# Fitting a nanobody to a Rieske domain

The target was a Rieske domain-containing protein from the Terrabacteria group. Its site combined exposed tryptophans on strands, a loop rich in proline and cysteine, and scattered charges. A binder had to cover uneven nonpolar surface while accommodating the polar groups beside it.

All structures and binding outcomes described here came from computation, and none was measured.

Target sequence: MDHAARGAGGRTWGRGGRTRGRSGGEVNPRKGVWTDVGALADFDEGRGKLVHAGAVSAFVFRRGEAVSAVSAICSHLPCELWWDGEQSLLACPCHPVWFTPEGKPKSKYPMPSLNEVKARTTADERVEVLGT

Starting nanobody: QVQLVESGGGLVQAGASLRLSCAASGSSLNASLYIMGWYRQAPGKQRELVAAIFSVGGFTNYADSVKGRFTISRDRAKNMVYLQMNSLKPEDTAVYYCNFGLFPSGEVRHSWGQGTQVTVSS

Predicted starting complex, target first:
Amino acid sequence: MDHAARGAGGRTWGRGGRTRGRSGGEVNPRKGVWTDVGALADFDEGRGKLVHAGAVSAFVFRRGEAVSAVSAICSHLPCELWWDGEQSLLACPCHPVWFTPEGKPKSKYPMPSLNEVKARTTADERVEVLGT
Amino acid sequence: QVQLVESGGGLVQAGASLRLSCAASGSSLNASLYIMGWYRQAPGKQRELVAAIFSVGGFTNYADSVKGRFTISRDRAKNMVYLQMNSLKPEDTAVYYCNFGLFPSGEVRHSWGQGTQVTVSS
Repeated sequence: MDHAARGAGGRTWGRGGRTRGRSGGEVNPRKGVWTDVGALADFDEGRGKLVHAGAVSAFVFRRGEAVSAVSAICSHLPCELWWDGEQSLLACPCHPVWFTPEGKPKSKYPMPSLNEVKARTTADERVEVLGT
Repeated sequence: QVQLVESGGGLVQAGASLRLSCAASGSSLNASLYIMGWYRQAPGKQRELVAAIFSVGGFTNYADSVKGRFTISRDRAKNMVYLQMNSLKPEDTAVYYCNFGLFPSGEVRHSWGQGTQVTVSS
């Protein structure tokens, strides 16, 4: 049977998982776990929504049928960020800093950007985030 | 809760300066970190950020249209926040609202004053 179905409208990453690693760099491999974090319809454009995927806290942002995400943990101290809808920014409740939806800090001092978190929309119109 | 009372609005000529004041009171001031700010709304337009400041550290955010002309500051002992507005332009005409942002869970919760009118004539 020909199984060349890469899925014409797929919003999934490539096929996972059937290749075993052979390198010495995988002595203790870590894998992410794609976690369903809700229906796409529950993610409004123009605001971030906090989700949890195992130990990963992330803010998900929607544009049309696409999503993106950044870590919800402040890059300076391990505090969970909050959405500030009046400024369209992420606000840290522990340290006086804001971040853009793309993770760029709004601060007078140099600060690391927030890490990108892998996020996707599935064929069933769910949002998934790569967690632990 | 928080109550916010603005003052200092008025009618001025283009190029003039004004200073807005906002007195804050209430139990929400007991929070270790909060945000105060100024927003404005012109007739027929959406309310927009002017300036915001954290309660600690003095870190600020300004709308691009006011950078270099407006300065937000606060007096922590008196629970006051100020907006110094220099080089005023007719497009600065709006009702200016004091805002208080608190971190109860998940999203910043905003509370508003009743507003003070600023009118800049050409």

Numbering is sequential along each chain and follows no antibody scheme. Each variant was made from, and compared with, the best design so far, called the reference. Replacements are always in the binder, and target residues are identified as such.

## S32R + L102M + S105G

S32 in CDR1 and L102 in CDR3 had no steady contacts, while S105 grazed target W82. The variant was predicted to bind better and became the reference. R32 hydrogen-bonded to the backbone of target C94, and M102 and G105 brushed target W82. Arginine's reach may have helped, but no replacement was tested alone.

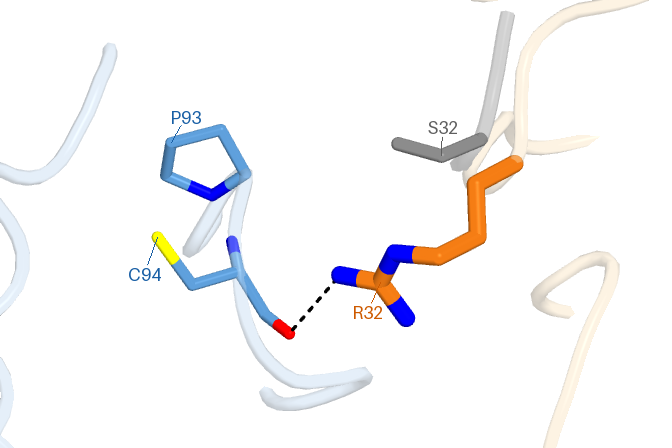
S32R near target P93 and C94, with the old side chain gray, the new one orange and target residues blue. Throughout, dashed lines are the polar contacts of just the one model drawn; a bond that most other predictions lack is treated as absent in the text.

## G105V + G106I + E107W

In CDR3, both glycines lay lightly against target W82, and G106 also brushed W83. E107 formed a salt bridge with target R47 and rested on target W83. Predicted affinity was far lower, and no reliable pose emerged. Losing the charge pair or crowding a flexible turn could each have been responsible.

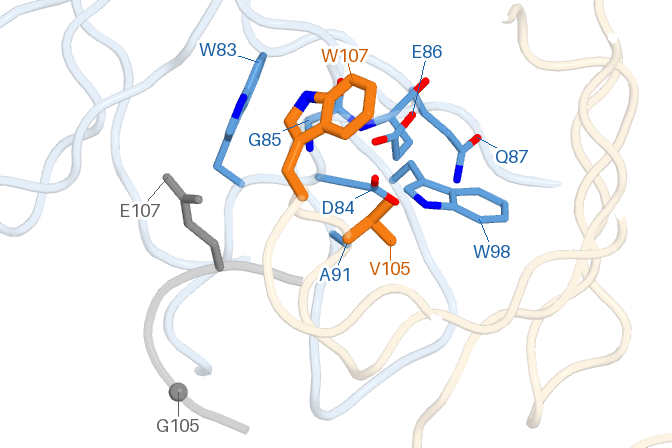
E107W and G105V with target W83, D84, E86 and nearby residues.

## P104A

P104 in CDR3 rested on target W82. Alanine was predicted to be beneficial and was carried forward. It only grazed that tryptophan, while binder L33 gained contact with target H95 and binder V56 left target P96. Removing proline's backbone constraint may have let the loops settle more favorably.

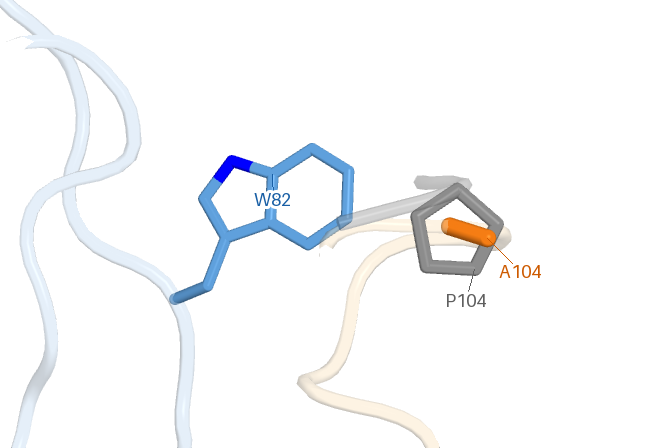
P104A beside target W82.

## L33K + A52P + G105S

L33 in CDR1 covered target P93, H95 and P96, A52 in CDR2 met target W98, and G105 brushed target W82. This combination was expected to hurt and was dropped. P52 and S105 kept their predecessors' contacts, but K33 retained only target P93, and binder N61 lost its hydrogen bond to target Q87. Lysine plausibly covered the loop less well, although the blame could not be assigned.

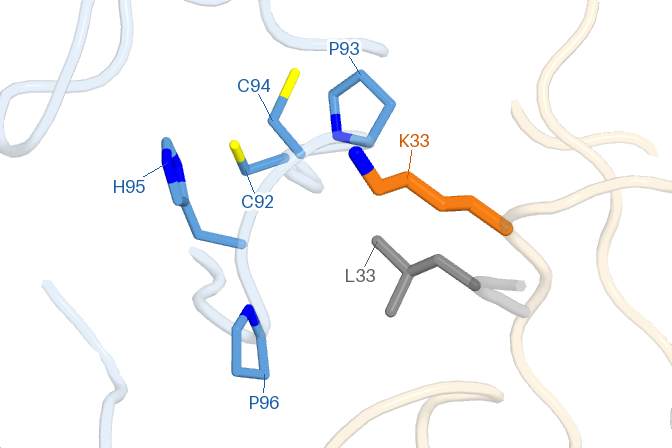
L33K beside the target loop from C92 to P96.

## F59I

F59 in CDR2 lay against target P96 and Y109. Predicted affinity was higher with isoleucine, which entered the reference. I59 kept target P96 and exchanged Y109 for W98, S107 and K108, while binder V56 regained target P96. A compact, branched side chain apparently suited this spot better than a flat ring.

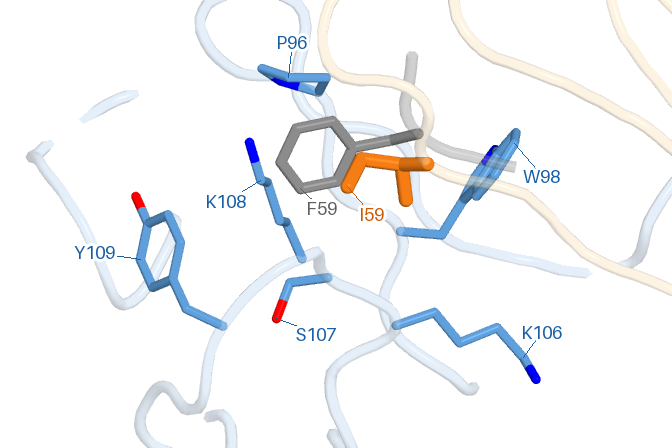
F59I among target P96, W98 and K106 to Y109.

## F103I

F103 in CDR3 spanned target W82, A91, C92 and P93. The replacement was predicted to be very harmful and was rejected. I103 reached only target W82 and P93, and binder N61 lost a hydrogen bond to target K106. In this pose, isoleucine probably could not reproduce the ring's broad coverage.

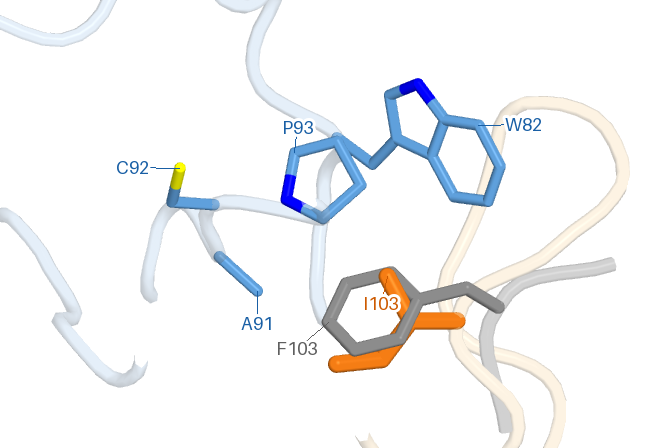
F103I with target W82, A91, C92 and P93.

## I59Y + F103W

I59 touched target P96, W98, S107 and K108, and F103 lay across target W82 and A91 to P93. The pair was predicted to bind worse and was not kept. W103 preserved its contacts and added a hydrogen bond to the backbone of target A91. Y59 traded target W98 and S107 for Y109, much like the earlier phenylalanine, so the ring at 59 was a plausible but unproven cause.

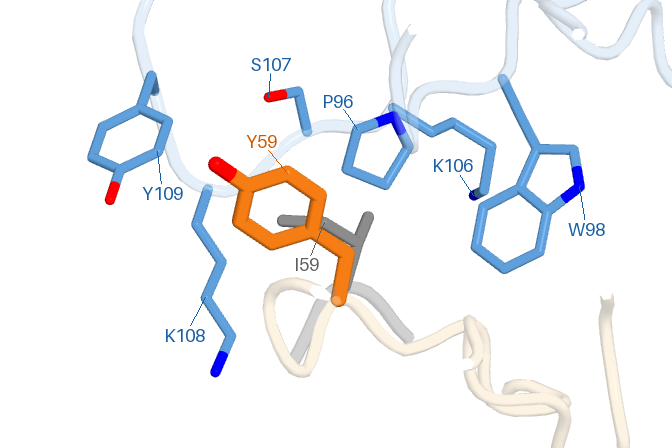
I59Y among target P96, W98 and K106 to Y109.

## I35M

I35 in CDR1 sat against target W98. Methionine was expected to hurt greatly, so isoleucine stayed. The pose shifted, M35 met target P78 instead, and binder L49 and N61 lost contacts with target Q87 and K106, respectively. A longer, more flexible side chain may have failed to seat the binder against the tryptophan.

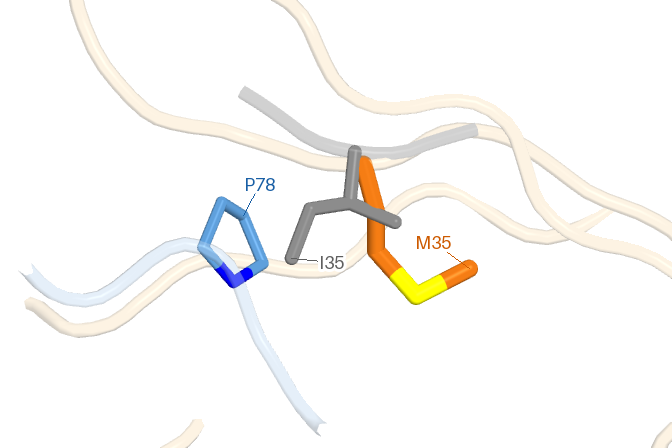
I35M with target P78.

## I53L

I53 in CDR2 made only glancing contact with target W98. Leucine was predicted to be neutral, and the reference stood. L53 touched the same residue just as lightly, suggesting that this position contributed little directly.

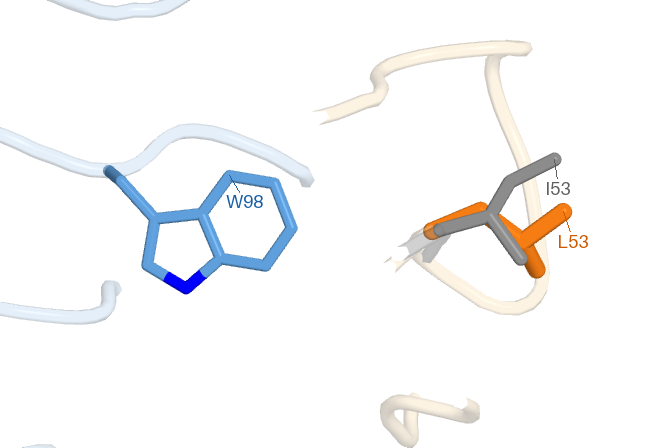
I53L near target W98.

## I35P + G106P + E107W

I35 met target W98, G106 grazed target W82, and E107 paired with target R47. The variant was predicted to bind far worse and was discarded, having yielded no dependable pose. Proline restricts the backbone and cannot donate a backbone hydrogen bond, while tryptophan removed the charge. Any of these changes might have mattered.

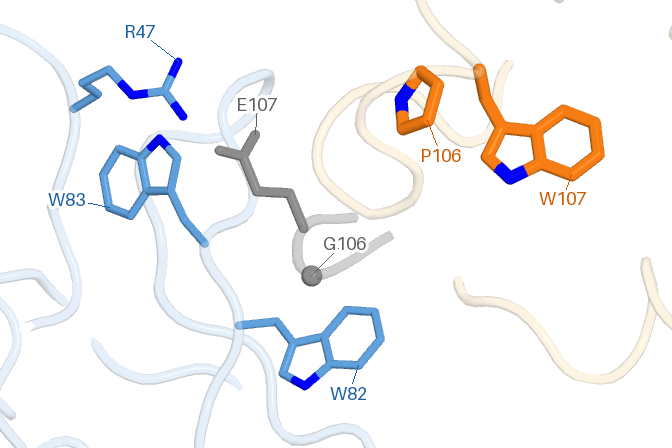
E107W and G106P with target R47, W82 and W83.

## L33D

L33 lay along target P93, C94, H95 and P96. Aspartate was predicted to be strongly deleterious and was not adopted. The complex could not be modelled with confidence. A short carboxylate probably paid heavily for shedding water against this largely nonpolar loop.

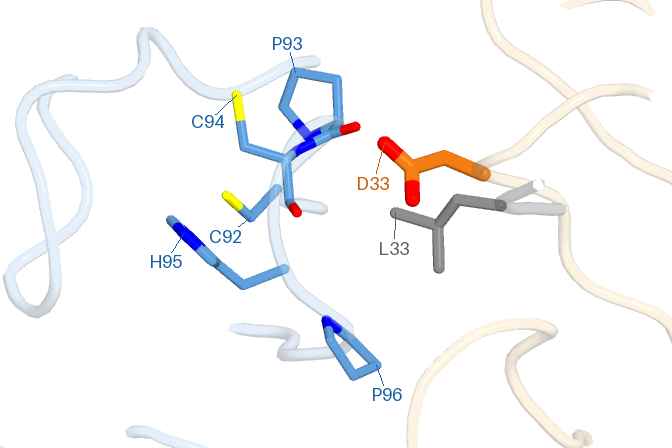
L33D beside the target loop from C92 to P96.

## L33Y + I59V + E107N

L33 covered target P93 to P96, I59 nestled by target P96 and W98, and E107 paired with target R47. Predicted affinity was lower, leaving the reference unchanged. Y33 hydrogen-bonded to the backbone of target C94, but binder R32 lost its own bond there. V59 kept the same neighbors, and N107 merely brushed target W82 and W83. The missing salt bridge may have contributed.

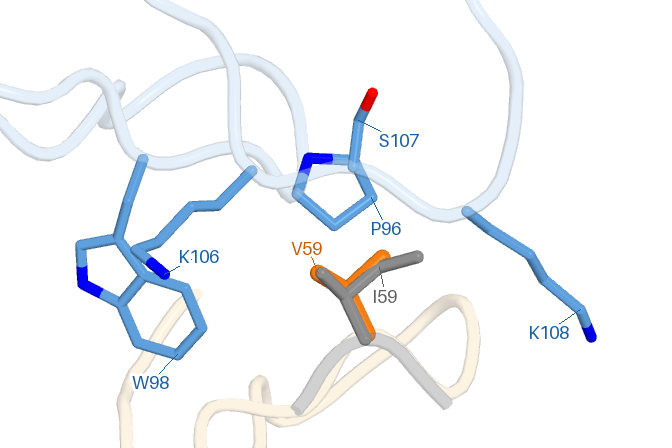
I59V among target P96, W98 and K106 to K108.

## F54Y + T60R

In CDR2, F54 lay across target P96, V97 and W98, while T60 grazed target W98. Together the replacements were expected to hurt severely and were set aside. No credible pose remained. A buried hydroxyl or a bulky new charge could have disturbed this nonpolar patch, but their effects were not separated.

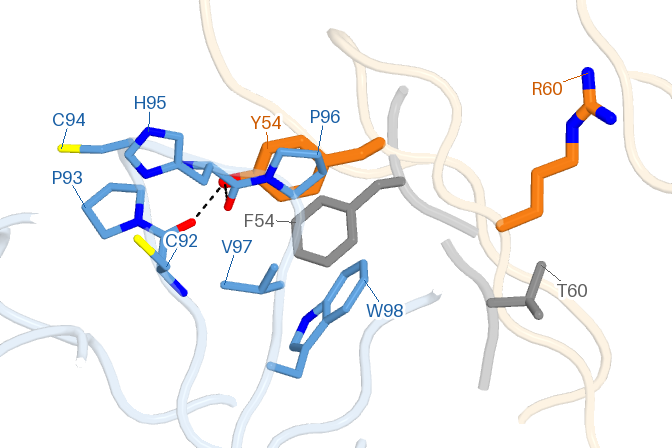
F54Y and T60R with target C92 to W98.

## L33I + F54R + F103W

L33, F54 and F103 together covered target W82 and the stretch from A91 to W98. This variant was predicted to bind much worse and was abandoned. Its placement was too uncertain to assign contacts. Arginine on a nonpolar surface was a reasonable suspect, though the other replacements also altered the fit.

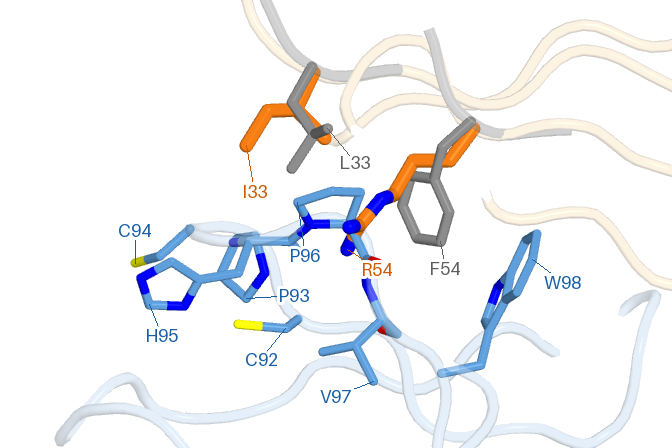
F54R and L33I with target C92 to W98.

## N61F

N61 in CDR2 hydrogen-bonded to target Q87 and K106 and leaned on target W98. Phenylalanine was predicted to be highly harmful, so asparagine was retained. No trustworthy pose was found. The ring could not supply those hydrogen bonds and was probably too large for the space.

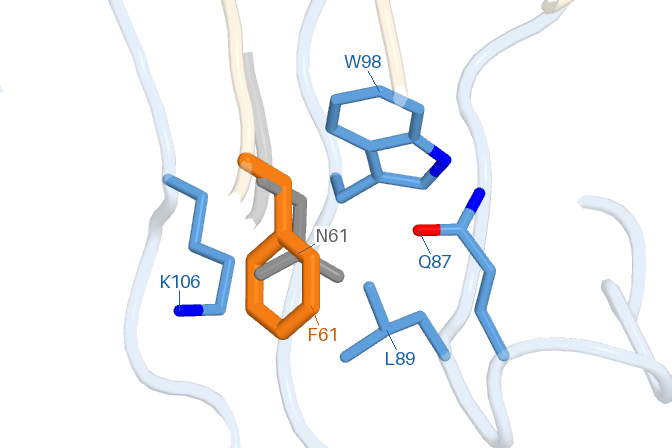
N61F with target Q87, L89, W98 and K106.

## L33A + F54L + H110I

L33 and F54 covered target P93 to W98, while H110 in CDR3 hydrogen-bonded to target D84 and touched target E86. Predicted affinity was much lower, and the variant was dropped. The binder took a different pose, with A33 grazing target D84 and Q87, L54 on target W82, and I110 on target P96 and K108. Weakening several anchors at once probably cost it the original orientation.

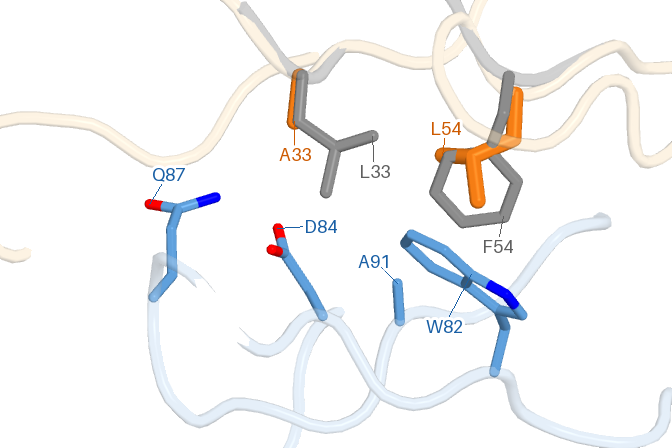
L33A and F54L with target W82, D84, Q87 and A91.

## I59D

I59 touched target P96, W98, S107 and K108. Aspartate was predicted to be markedly deleterious and was rejected. D59 kept target P96 and formed a salt bridge with K108, but left W98 and S107. Binder L33 and V56 also lost contacts with the target loop. An exposed charge pair apparently could not repay the lost packing.

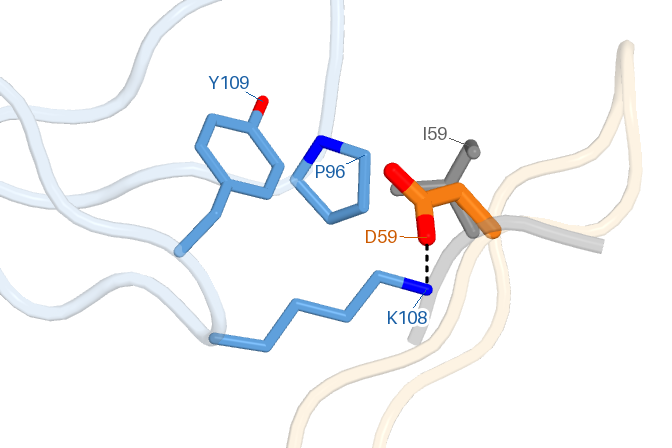
I59D with target P96, K108 and Y109.

## I53W + F103G

I53 skimmed target W98, while F103 spanned target W82 and A91 to P93. The variant was predicted to bind better and became the reference. W53 had no steady contact, and G103 only brushed target W82. The pose shifted, bringing binder L33 onto target W82 and binder F54 onto target P93 and H95. Binder R32 lost its hydrogen bond, and L33 left target C94 and H95.

Removing the ring may have freed surface for other side chains to cover, which isoleucine at 103 had not achieved. Neither replacement was tested alone, so this remained an inference.

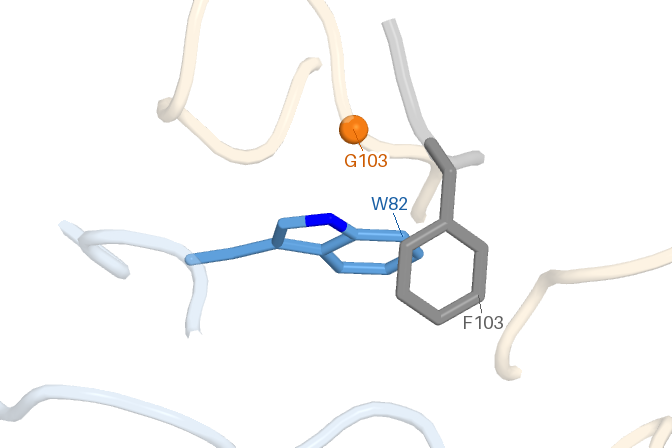
F103G beside target W82.

## The resulting design

The best design overall carried S32R + I53W + F59I + L102M + F103G + P104A + S105G. It was predicted to bind far better than the starting nanobody, with a confidently modelled interface.

Final sequence: QVQLVESGGGLVQAGASLRLSCAASGSSLNARLYIMGWYRQAPGKQRELVAAWFSVGGITNYADSVKGRFTISRDRAKNMVYLQMNSLKPEDTAVYYCNFGMGAGGEVRHSWGQGTQVTVSS

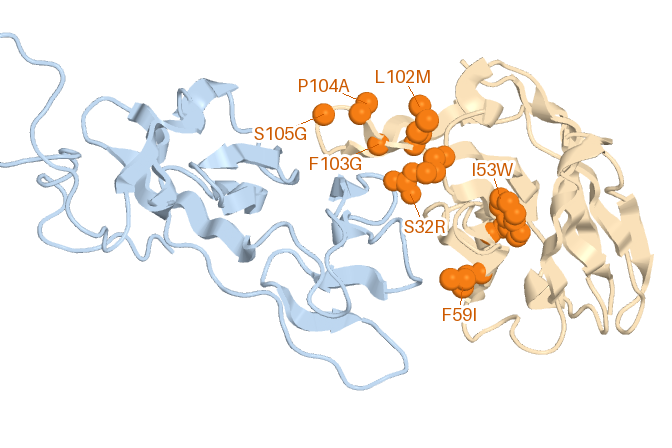
The final complex, with the target pale blue, the binder pale orange and side chains that differ from the start as orange spheres.

## What this target wants from a binder

The predictions favored nonpolar cover for the target's P93 to W98 stretch and W82, supplied by leucine at binder position 33, phenylalanine at 54 and a compact, branched isoleucine at 59. They also favored keeping I35 and the small, polar N61, although both had different surroundings after the final shift in pose.

Along the target strand from W82 to D84, the favored arrangement was polar. Binder G106 and V108 made backbone hydrogen bonds with target W83, binder E107 paired with target R47, and binder H110 hydrogen-bonded to target D84. From the framework, binder R47 and W112 met target E86, and binder L49 met target Q87 and W98. Small residues suited binder positions 103 to 105 in the final pose, though glycine at 103 was supported only alongside W53.

The predictions argued against aspartate at 33 or 59, methionine at 35, isoleucine at 103 and phenylalanine at 61. Combinations that replaced F54, or stiffened G106 while removing the charge at 107, also fared badly. A new hydrogen bond or salt bridge was not in itself enough to raise predicted affinity.